Researcher: The binder covers a patch of loops and helices near the C-terminus of BioD, the ATP-dependent dethiobiotin synthetase of Burkholderia ambifaria.

The target is: MTAPLSLFVTGTDTEIGKTFVSAAMLHGFARHGLRAAALKPVAAGAYERDGVWRNEDADQLDAAANVVLPPELRTPFLLKAPAAPHIVAAQEGVTLDIDTIVACHREALTRADVVVVEGVGGFRVPLTDTQDTADLAVALGLPVVLVVGVRLGCISHALLTADAIRQRGLTLAGWVANHVDPAMSYADENVATIRDWLAREHGAPLLGRIPHMSPAAAESAAAMLDIAALVETLRAAQH

The starting minibinder is: QKMTDEDIRRAVDLLFKLMSANNRRRKAAEKAGDEEAVRRIEEADEKIIEIIEEYAELREKLRESQ

The predicted pose of the binder on its target:
Amino acid sequence: MTAPLSLFVTGTDTEIGKTFVSAAMLHGFARHGLRAAALKPVAAGAYERDGVWRNEDADQLDAAANVVLPPELRTPFLLKAPAAPHIVAAQEGVTLDIDTIVACHREALTRADVVVVEGVGGFRVPLTDTQDTADLAVALGLPVVLVVGVRLGCISHALLTADAIRQRGLTLAGWVANHVDPAMSYADENVATIRDWLAREHGAPLLGRIPHMSPAAAESAAAMLDIAALVETLRAAQH
Amino acid sequence: QKMTDEDIRRAVDLLFKLMSANNRRRKAAEKAGDEEAVRRIEEADEKIIEIIEEYAELREKLRESQ
């Protein structure tokens, strides 16, 4: 029995399909015979269904995971308002505690072969007055997968985010191009540019391109991702 | 004649490009209010996805045999 794998999923922005890509990765891991679990440690934005507060991202991750974690383990911090986490947490009287998240991650690793940890928003999102999601990523010490929403401005966002990841001493294990704008001009050229720069500067391979899908199906999108290569990279990062 | 990993990658890239072209066609059909065309394009994309899934399975089998 080999040691469990884990990765941190971040994105270039909010609303770029980070959760859809995480779900596709979970399906891909399952197709490779791995027991896959997901954490969404901080979720901002809840809706009520049948008297229970839920989060759309967490629901999508649960539907894609083949290891079911209890809600309090999977999302220790569920914030009701869909706004900046540190602001909403203060208004709700919640302390977003990185040590609690690290403990949840440690427990999740005992239950699965691979644990996908999905961030909130982009790579630098405040959690408290002094800590942000980059501090969380450092505390977890995981290889990072960057989801790039392919739309105008994506080159700058991808390069800046990759630089920020490297500046914190984290390894960028790879990235995914998610084609969120079906009408974008020069989408192929944008992806090629990001690929060349991230490979040269960070050694980060493009794990796959996901076309704009209608209807969206994360299980089908898994076929677009080179999961075998990702697994090899994650195992190499363990030593 | 055996398919290589490179052949599979090229086939999937072509299928990706077909879906991209279909996105433009679907947008035009939606703007024109042509609901039948929208449905036909969506059905075509579902079949393209099935083919991509078949190539993904083949790629895995090729890598297992290496």

How do they meet?

Modeller: The binder's first helix lies against the target loop around Pro211, and its second against the stretch from Ser220 to Asp226. All structures and outcomes here are computed, so every effect on binding is a prediction.

Researcher: What comes of mutating binder isoleucine 8 to tyrosine, alanine 28 to lysine and glutamate 42 to alanine?

Modeller: The design ranks about level with the start, which remains the working design. These positions are peripheral: Tyr8 grazes target Ala223, Lys28 finds no steady partner, and Ala42 gives up a faint contact with target Ser214.

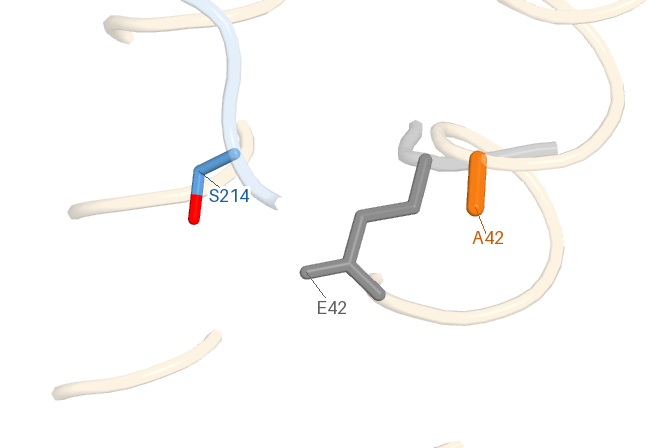
Glutamate 42 to alanine near target Ser214, with the old side chain gray, the new orange and the target blue. Throughout, dashed lines are the polar contacts of just the one model drawn; some don't hold up in repeat predictions, and the text doesn't count them.

Researcher: And glutamate 53 to glutamine?

Modeller: Predicted affinity is essentially unchanged. This second-helix residue trades a hydrogen bond to target Ser220 for packing against Met224. The binder shifts, and new salt bridges elsewhere may offset the contacts lost.

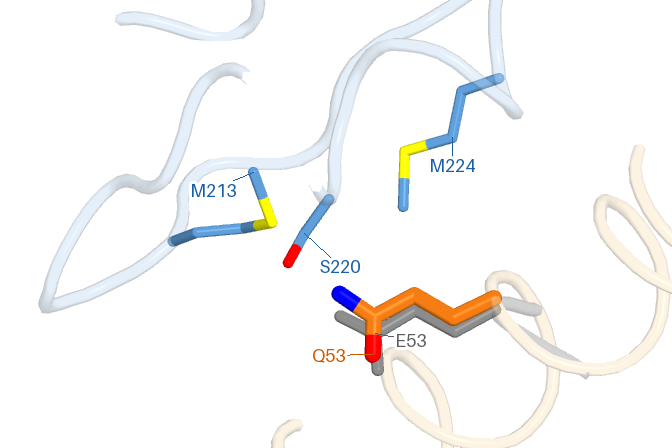
Glutamate 53 to glutamine near target Ser220 and Met224, with the old binder overlaid on the new pose.

Researcher: What about asparagine 23 to leucine?

Modeller: It ranks worse. Asn23, in the first helix, rests on target Pro182 and hydrogen-bonds to the backbone of His212. Leucine's side chain cannot make that bond, but its placement is too uncertain to show what it offers instead.

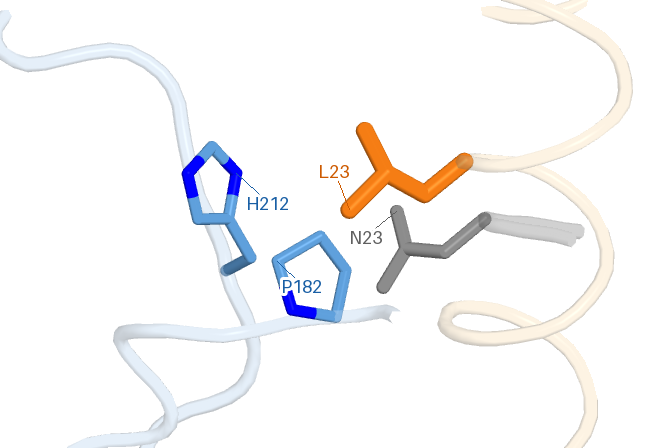
Asparagine 23 to leucine, with target Pro182 and His212.

Researcher: Isoleucine 49 to leucine, glutamate 60 to isoleucine and arginine 63 to histidine?

Modeller: The ranking hardly moves. Leu49 keeps the packing on target Met213 and Ser220. Ile60 lies against target Arg31 and His32 without the former hydrogen bond, while His63 swaps a salt bridge to target Asp226 for a hydrogen bond to Glu232.

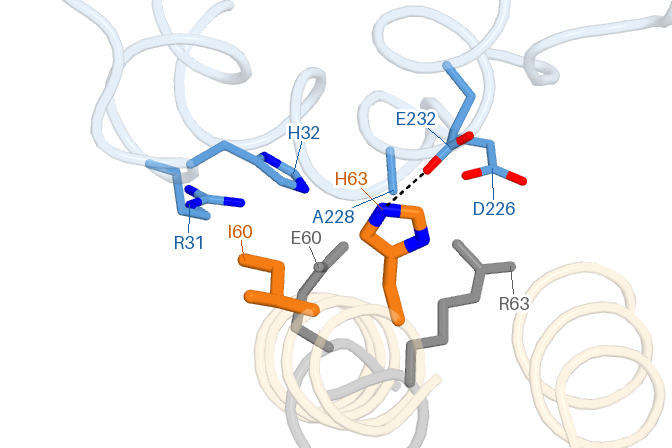
Arginine 63 to histidine and glutamate 60 to isoleucine, near target His32, Asp226 and Glu232.

Researcher: How about phenylalanine 16 to valine, arginine 26 to leucine and glutamate 53 to histidine?

Modeller: This scores above the start and becomes the working design. The smaller Val16 keeps target Arg209 and Pro211, loses His179 and Ile210, and adds Met224. Leu26 drops faint loop contacts, and His53 rests on target Ala223 instead of bonding to Ser220. No single mutation can take the credit.

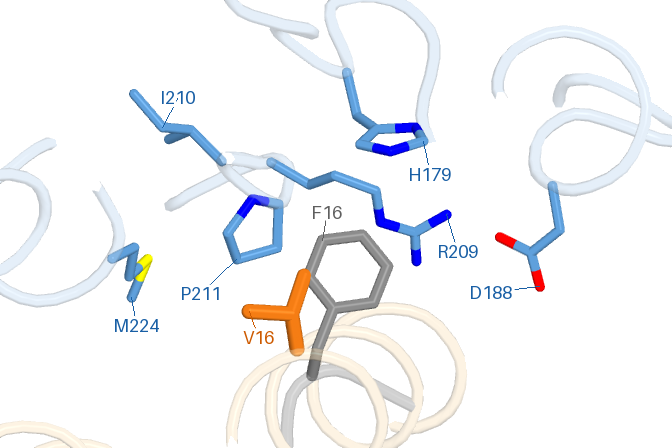
Phenylalanine 16 to valine, with target His179, Arg209, Pro211 and Met224.

Researcher: From there, valine 16 to phenylalanine, serine 20 to threonine and asparagine 23 to leucine?

Modeller: The calculation disfavors them. Phe16 recovers its original contacts, Thr20 loses a light touch on target Pro211, and Leu23 meets target Pro182 and His212 without the backbone hydrogen bond. Leucine is a plausible cause, given its earlier result alone.

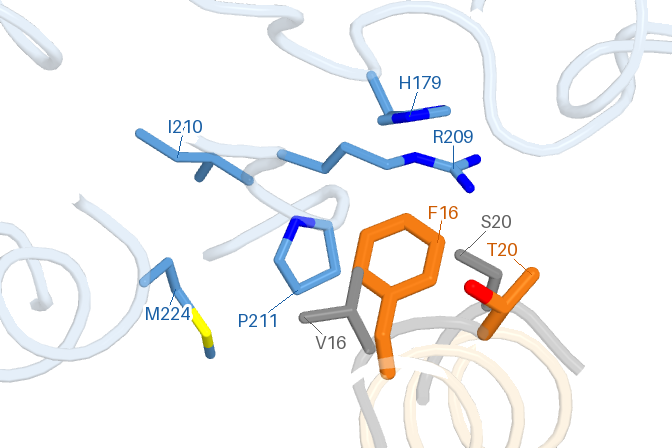
Valine 16 to phenylalanine and serine 20 to threonine, near target Arg209 and Pro211.

Researcher: Valine 16 to phenylalanine, isoleucine 52 to glutamate and leucine 62 to lysine?

Modeller: Predicted affinity is far lower, with no reliable binding geometry. Position 62 had no steady target contact, but Ile52 covered target Ala223 and Met224. A charge there could be costly in this setting, though its effect isn't isolated.

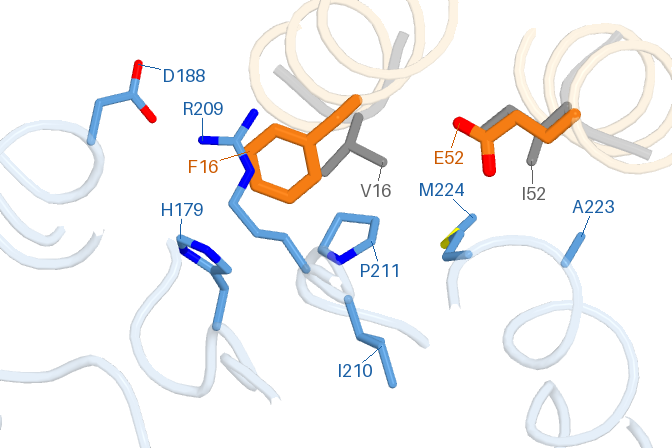
Valine 16 to phenylalanine and isoleucine 52 to glutamate, near target Pro211, Ala223 and Met224.

Researcher: What of arginine 9 to glutamine, valine 16 to phenylalanine and asparagine 23 to leucine?

Modeller: That design ranks far worse and cannot be placed confidently. Gln9 removes a positive charge near target Arg195, but any relief is apparently outweighed, perhaps by Leu23 again.

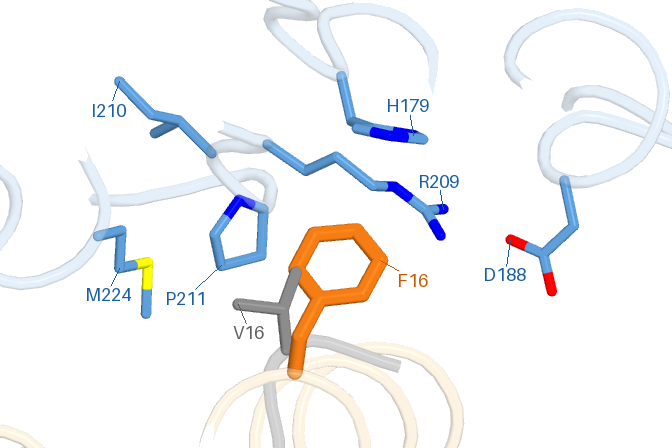
Valine 16 to phenylalanine, with target Arg209, Pro211 and Met224.

Researcher: And arginine 59 to tyrosine?

Modeller: It scores far below the working design, and the pose becomes uncertain. Arg59, in the second helix, forms a salt bridge with target Asp226. Tyrosine lacks the charge, and its ring may fit poorly.

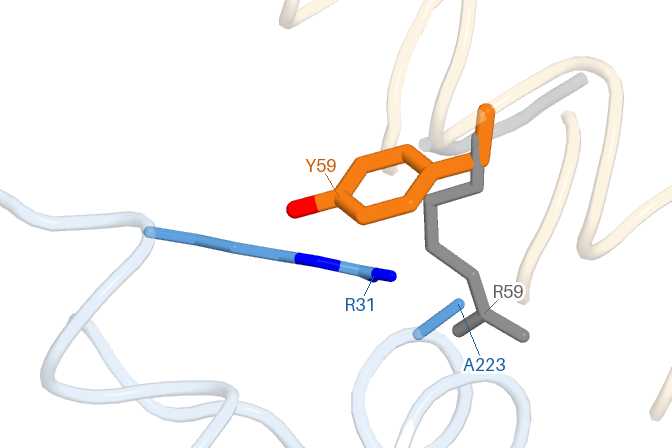
Arginine 59 to tyrosine near target Arg31 and Ala223, with the old binder overlaid on the new pose.

Researcher: Lysine 17 to aspartate, methionine 19 to tryptophan and alanine 56 to tyrosine?

Modeller: These are strongly disfavored, leaving no dependable pose. Lys17 lay against target Asp188 and Arg209, Met19 against target Pro211, and Ala56 against target Ala223. Either reversing the charge or crowding the interface with large rings could be responsible.

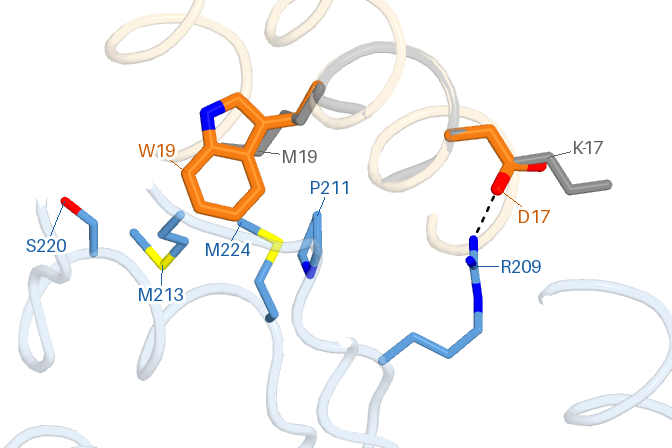
Methionine 19 to tryptophan and lysine 17 to aspartate near target Arg209 and Pro211, with the old binder overlaid on the new pose.

Researcher: What does glutamate 60 to histidine do?

Modeller: It lowers predicted affinity. His60 still touches target His32 but loses the hydrogen bond, while binder Arg63 switches its salt bridge from target Asp226 to Glu232. Either change may contribute.

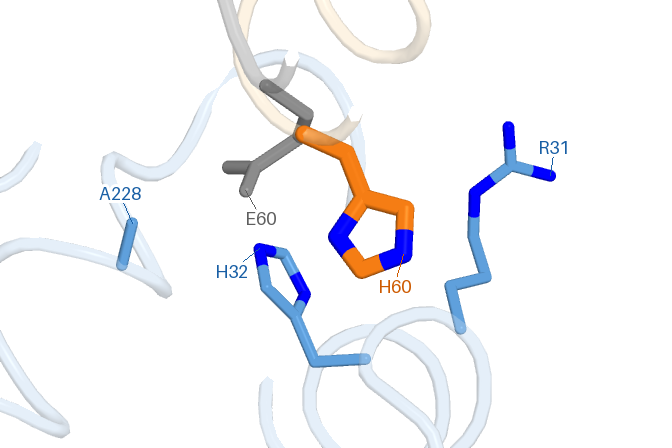
Glutamate 60 to histidine, with target Arg31, His32 and Ala228.

Researcher: And arginine 59 to asparagine?

Modeller: The design ranks slightly worse. Short, neutral Asn59 loses the bridge to target Asp226, but binder Arg9 picks up that aspartate, which may explain why the cost is smaller than with tyrosine.

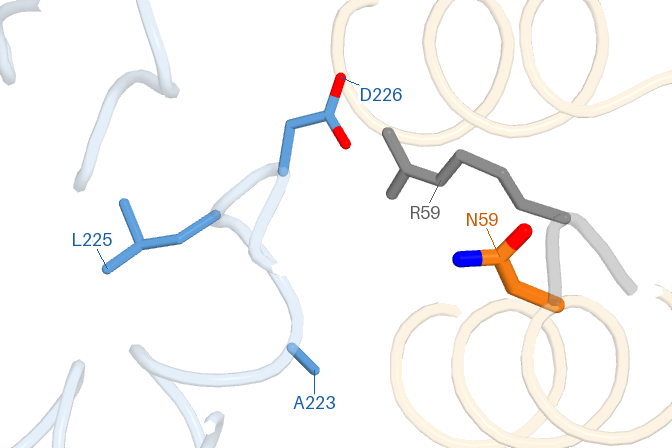
Arginine 59 to asparagine, with target Ala223, Leu225 and Asp226.

Researcher: What about valine 16 to serine, asparagine 23 to tyrosine and glutamate 60 to serine?

Modeller: Predicted affinity is far lower, and no trustworthy pose emerges. Val16 covered target Arg209, Pro211 and Met224, a largely nonpolar surface that small, polar serine may suit poorly. The side chains bonding to target His212 and His32 are also replaced, so the cause stays open.

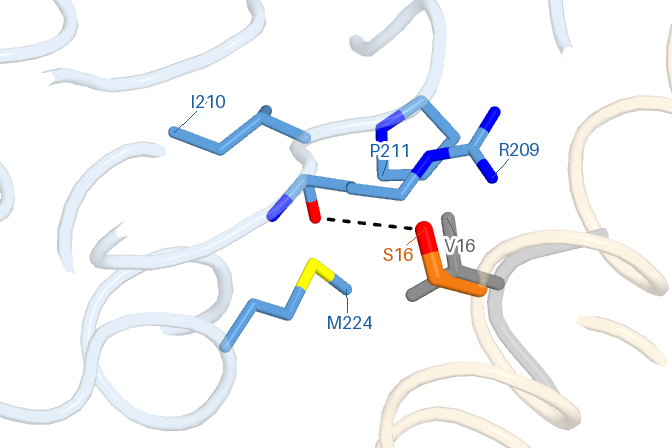
Valine 16 to serine, with target Arg209, Pro211 and Met224.

Researcher: Lysine 17 to glutamine, histidine 53 to threonine and arginine 63 to lysine?

Modeller: They score on a par with the working design, which stays. Gln17 keeps target Arg209 but loses Asp188, and Thr53 only brushes target Ala223. Lys63 pairs with target Glu232 instead of Asp226, which binder Arg9 again takes up, possibly in compensation.

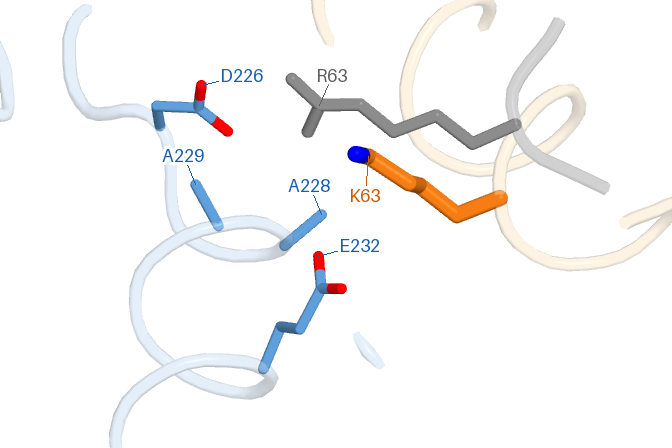
Arginine 63 to lysine, with target Asp226, Ala228 and Glu232.

Researcher: And arginine 63 to isoleucine?

Modeller: It ranks about the same. Ile63 loses the salt bridge to target Asp226 and only skims Ala228, suggesting that a charge at this end of the helix is dispensable.

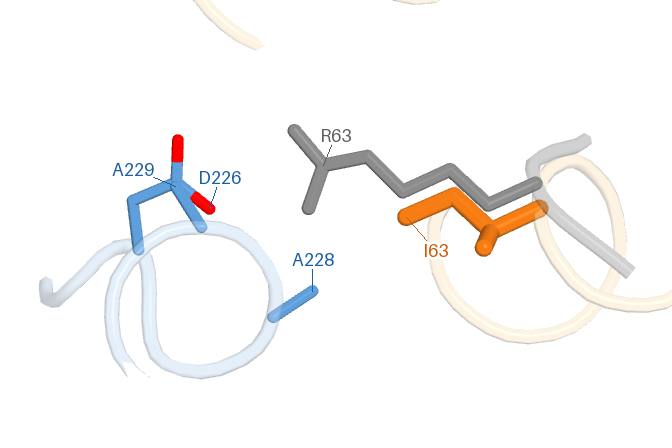
Arginine 63 to isoleucine, with target Asp226 and Ala228.

Researcher: How does asparagine 23 to phenylalanine fare?

Modeller: It ranks slightly better and becomes the working design. The hydrogen bond to the target backbone goes, but the ring spreads across target Pro182, His212 and Ser214. That broad face may repay the lost bond where leucine does not.

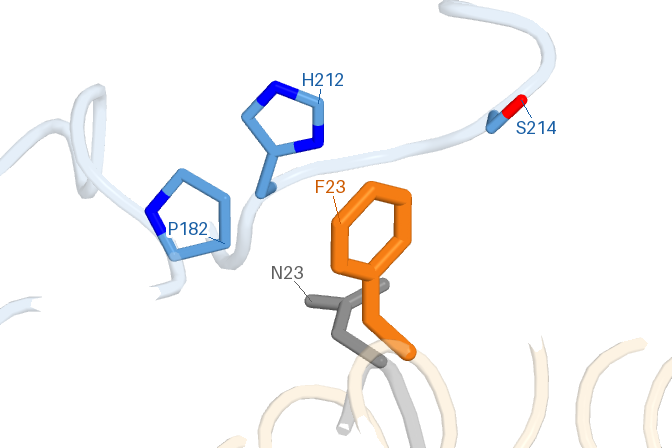
Asparagine 23 to phenylalanine, with target Pro182, His212 and Ser214.

Researcher: Arginine 24 to valine?

Modeller: Predicted affinity holds steady, and the mutation is not kept. Arg24, in the first helix, only grazed target Pro182, and valine has no lasting contact, so probably little is at stake.

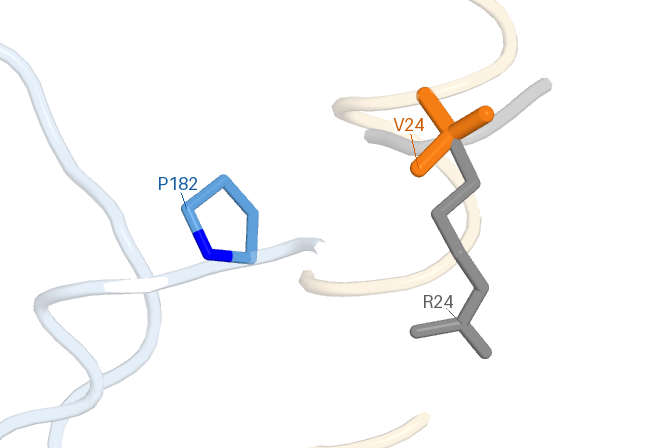
Arginine 24 to valine, near target Pro182.

Researcher: Valine 12 to tyrosine, valine 16 to phenylalanine and isoleucine 52 to glutamate?

Modeller: The calculation favors this set, making it the working design. Tyr12 lightly meets target Ala223 and Met224, where valine had no steady contact. Phe16 adds target His179 and Ile210 while keeping Met224, and Glu52 retains only target Ala223. The binder shifts, pairing its Asp13 with target Arg209 and laying its Leu15 on target Met224. Phe16 and Glu52 appeared together in a far worse design, so their effect seems to depend on context, perhaps on Tyr12 or Phe23.

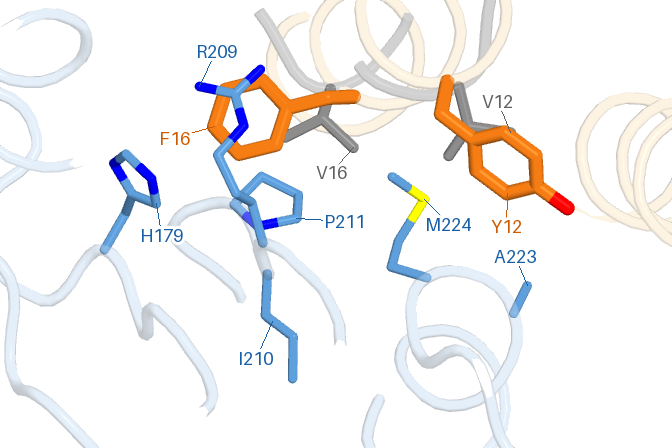
Valine 16 to phenylalanine and valine 12 to tyrosine, with target Arg209, Pro211, Ala223 and Met224.

Researcher: And phenylalanine 23 to leucine?

Modeller: It scores far below the working design. Phe23 spans target His212, Met213 and Ser214, whereas leucine reaches only His212, and binder Asp13 loses its salt bridge. The ring probably helps hold the first helix in place.

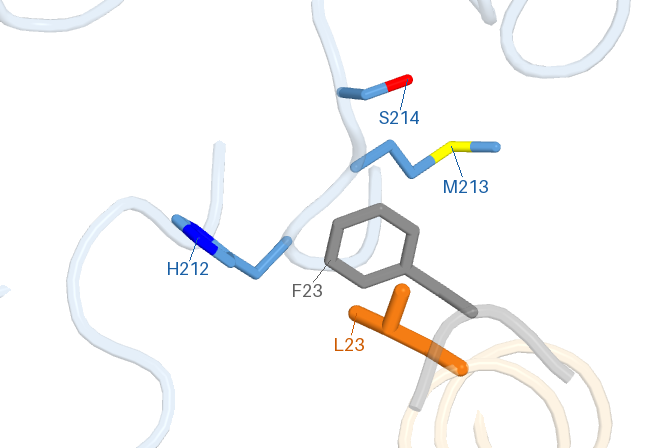
Phenylalanine 23 to leucine, with target His212, Met213 and Ser214.

Researcher: Which design ranks best overall?

Modeller: The one carrying Tyr12, Phe23, Leu26, Glu52 and His53, with the original Phe16 restored. It ranks far better than the start, and its predicted interface is moderately confident.

Its sequence is: QKMTDEDIRRAYDLLFKLMSANFRRLKAAEKAGDEEAVRRIEEADEKIIEIEHEYAELREKLRESQ

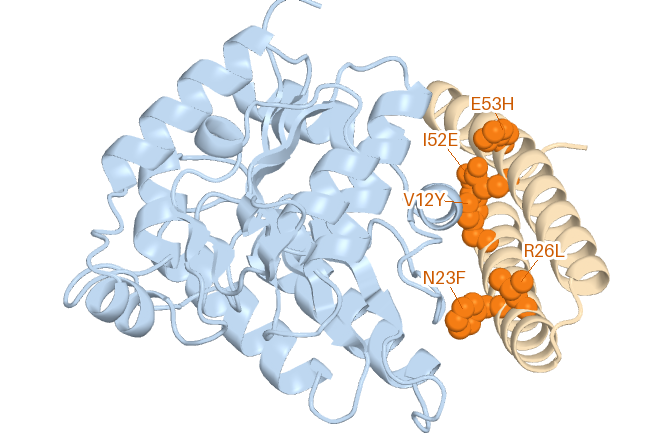
The final complex, with the target pale blue, the binder pale orange and side chains that differ from the start as orange spheres.

Researcher: So what does this target want from a binder?

Modeller: The predictions favor a nonpolar face on the first helix. Binder Phe16 covers the target's Arg209 to Pro211 stretch, though valine also serves in some designs. Binder Leu15 and Met19 meet target Met224, and binder Phe23 lies across the target's His212 to Ser214 loop. On the second helix, Ile49 rests on target Ser220. Salt bridges flank this core, from binder Asp13 to target Arg209 and from binder Arg59 and Arg63 to target Asp226, with Arg59 apparently the more important arginine.

The calculation disfavors leucine at 23, tyrosine or, mildly, asparagine at 59, and histidine at 60. Serine at 16, aspartate at 17 and large rings at 19 and 56 are suspect too, but appear only alongside other mutations.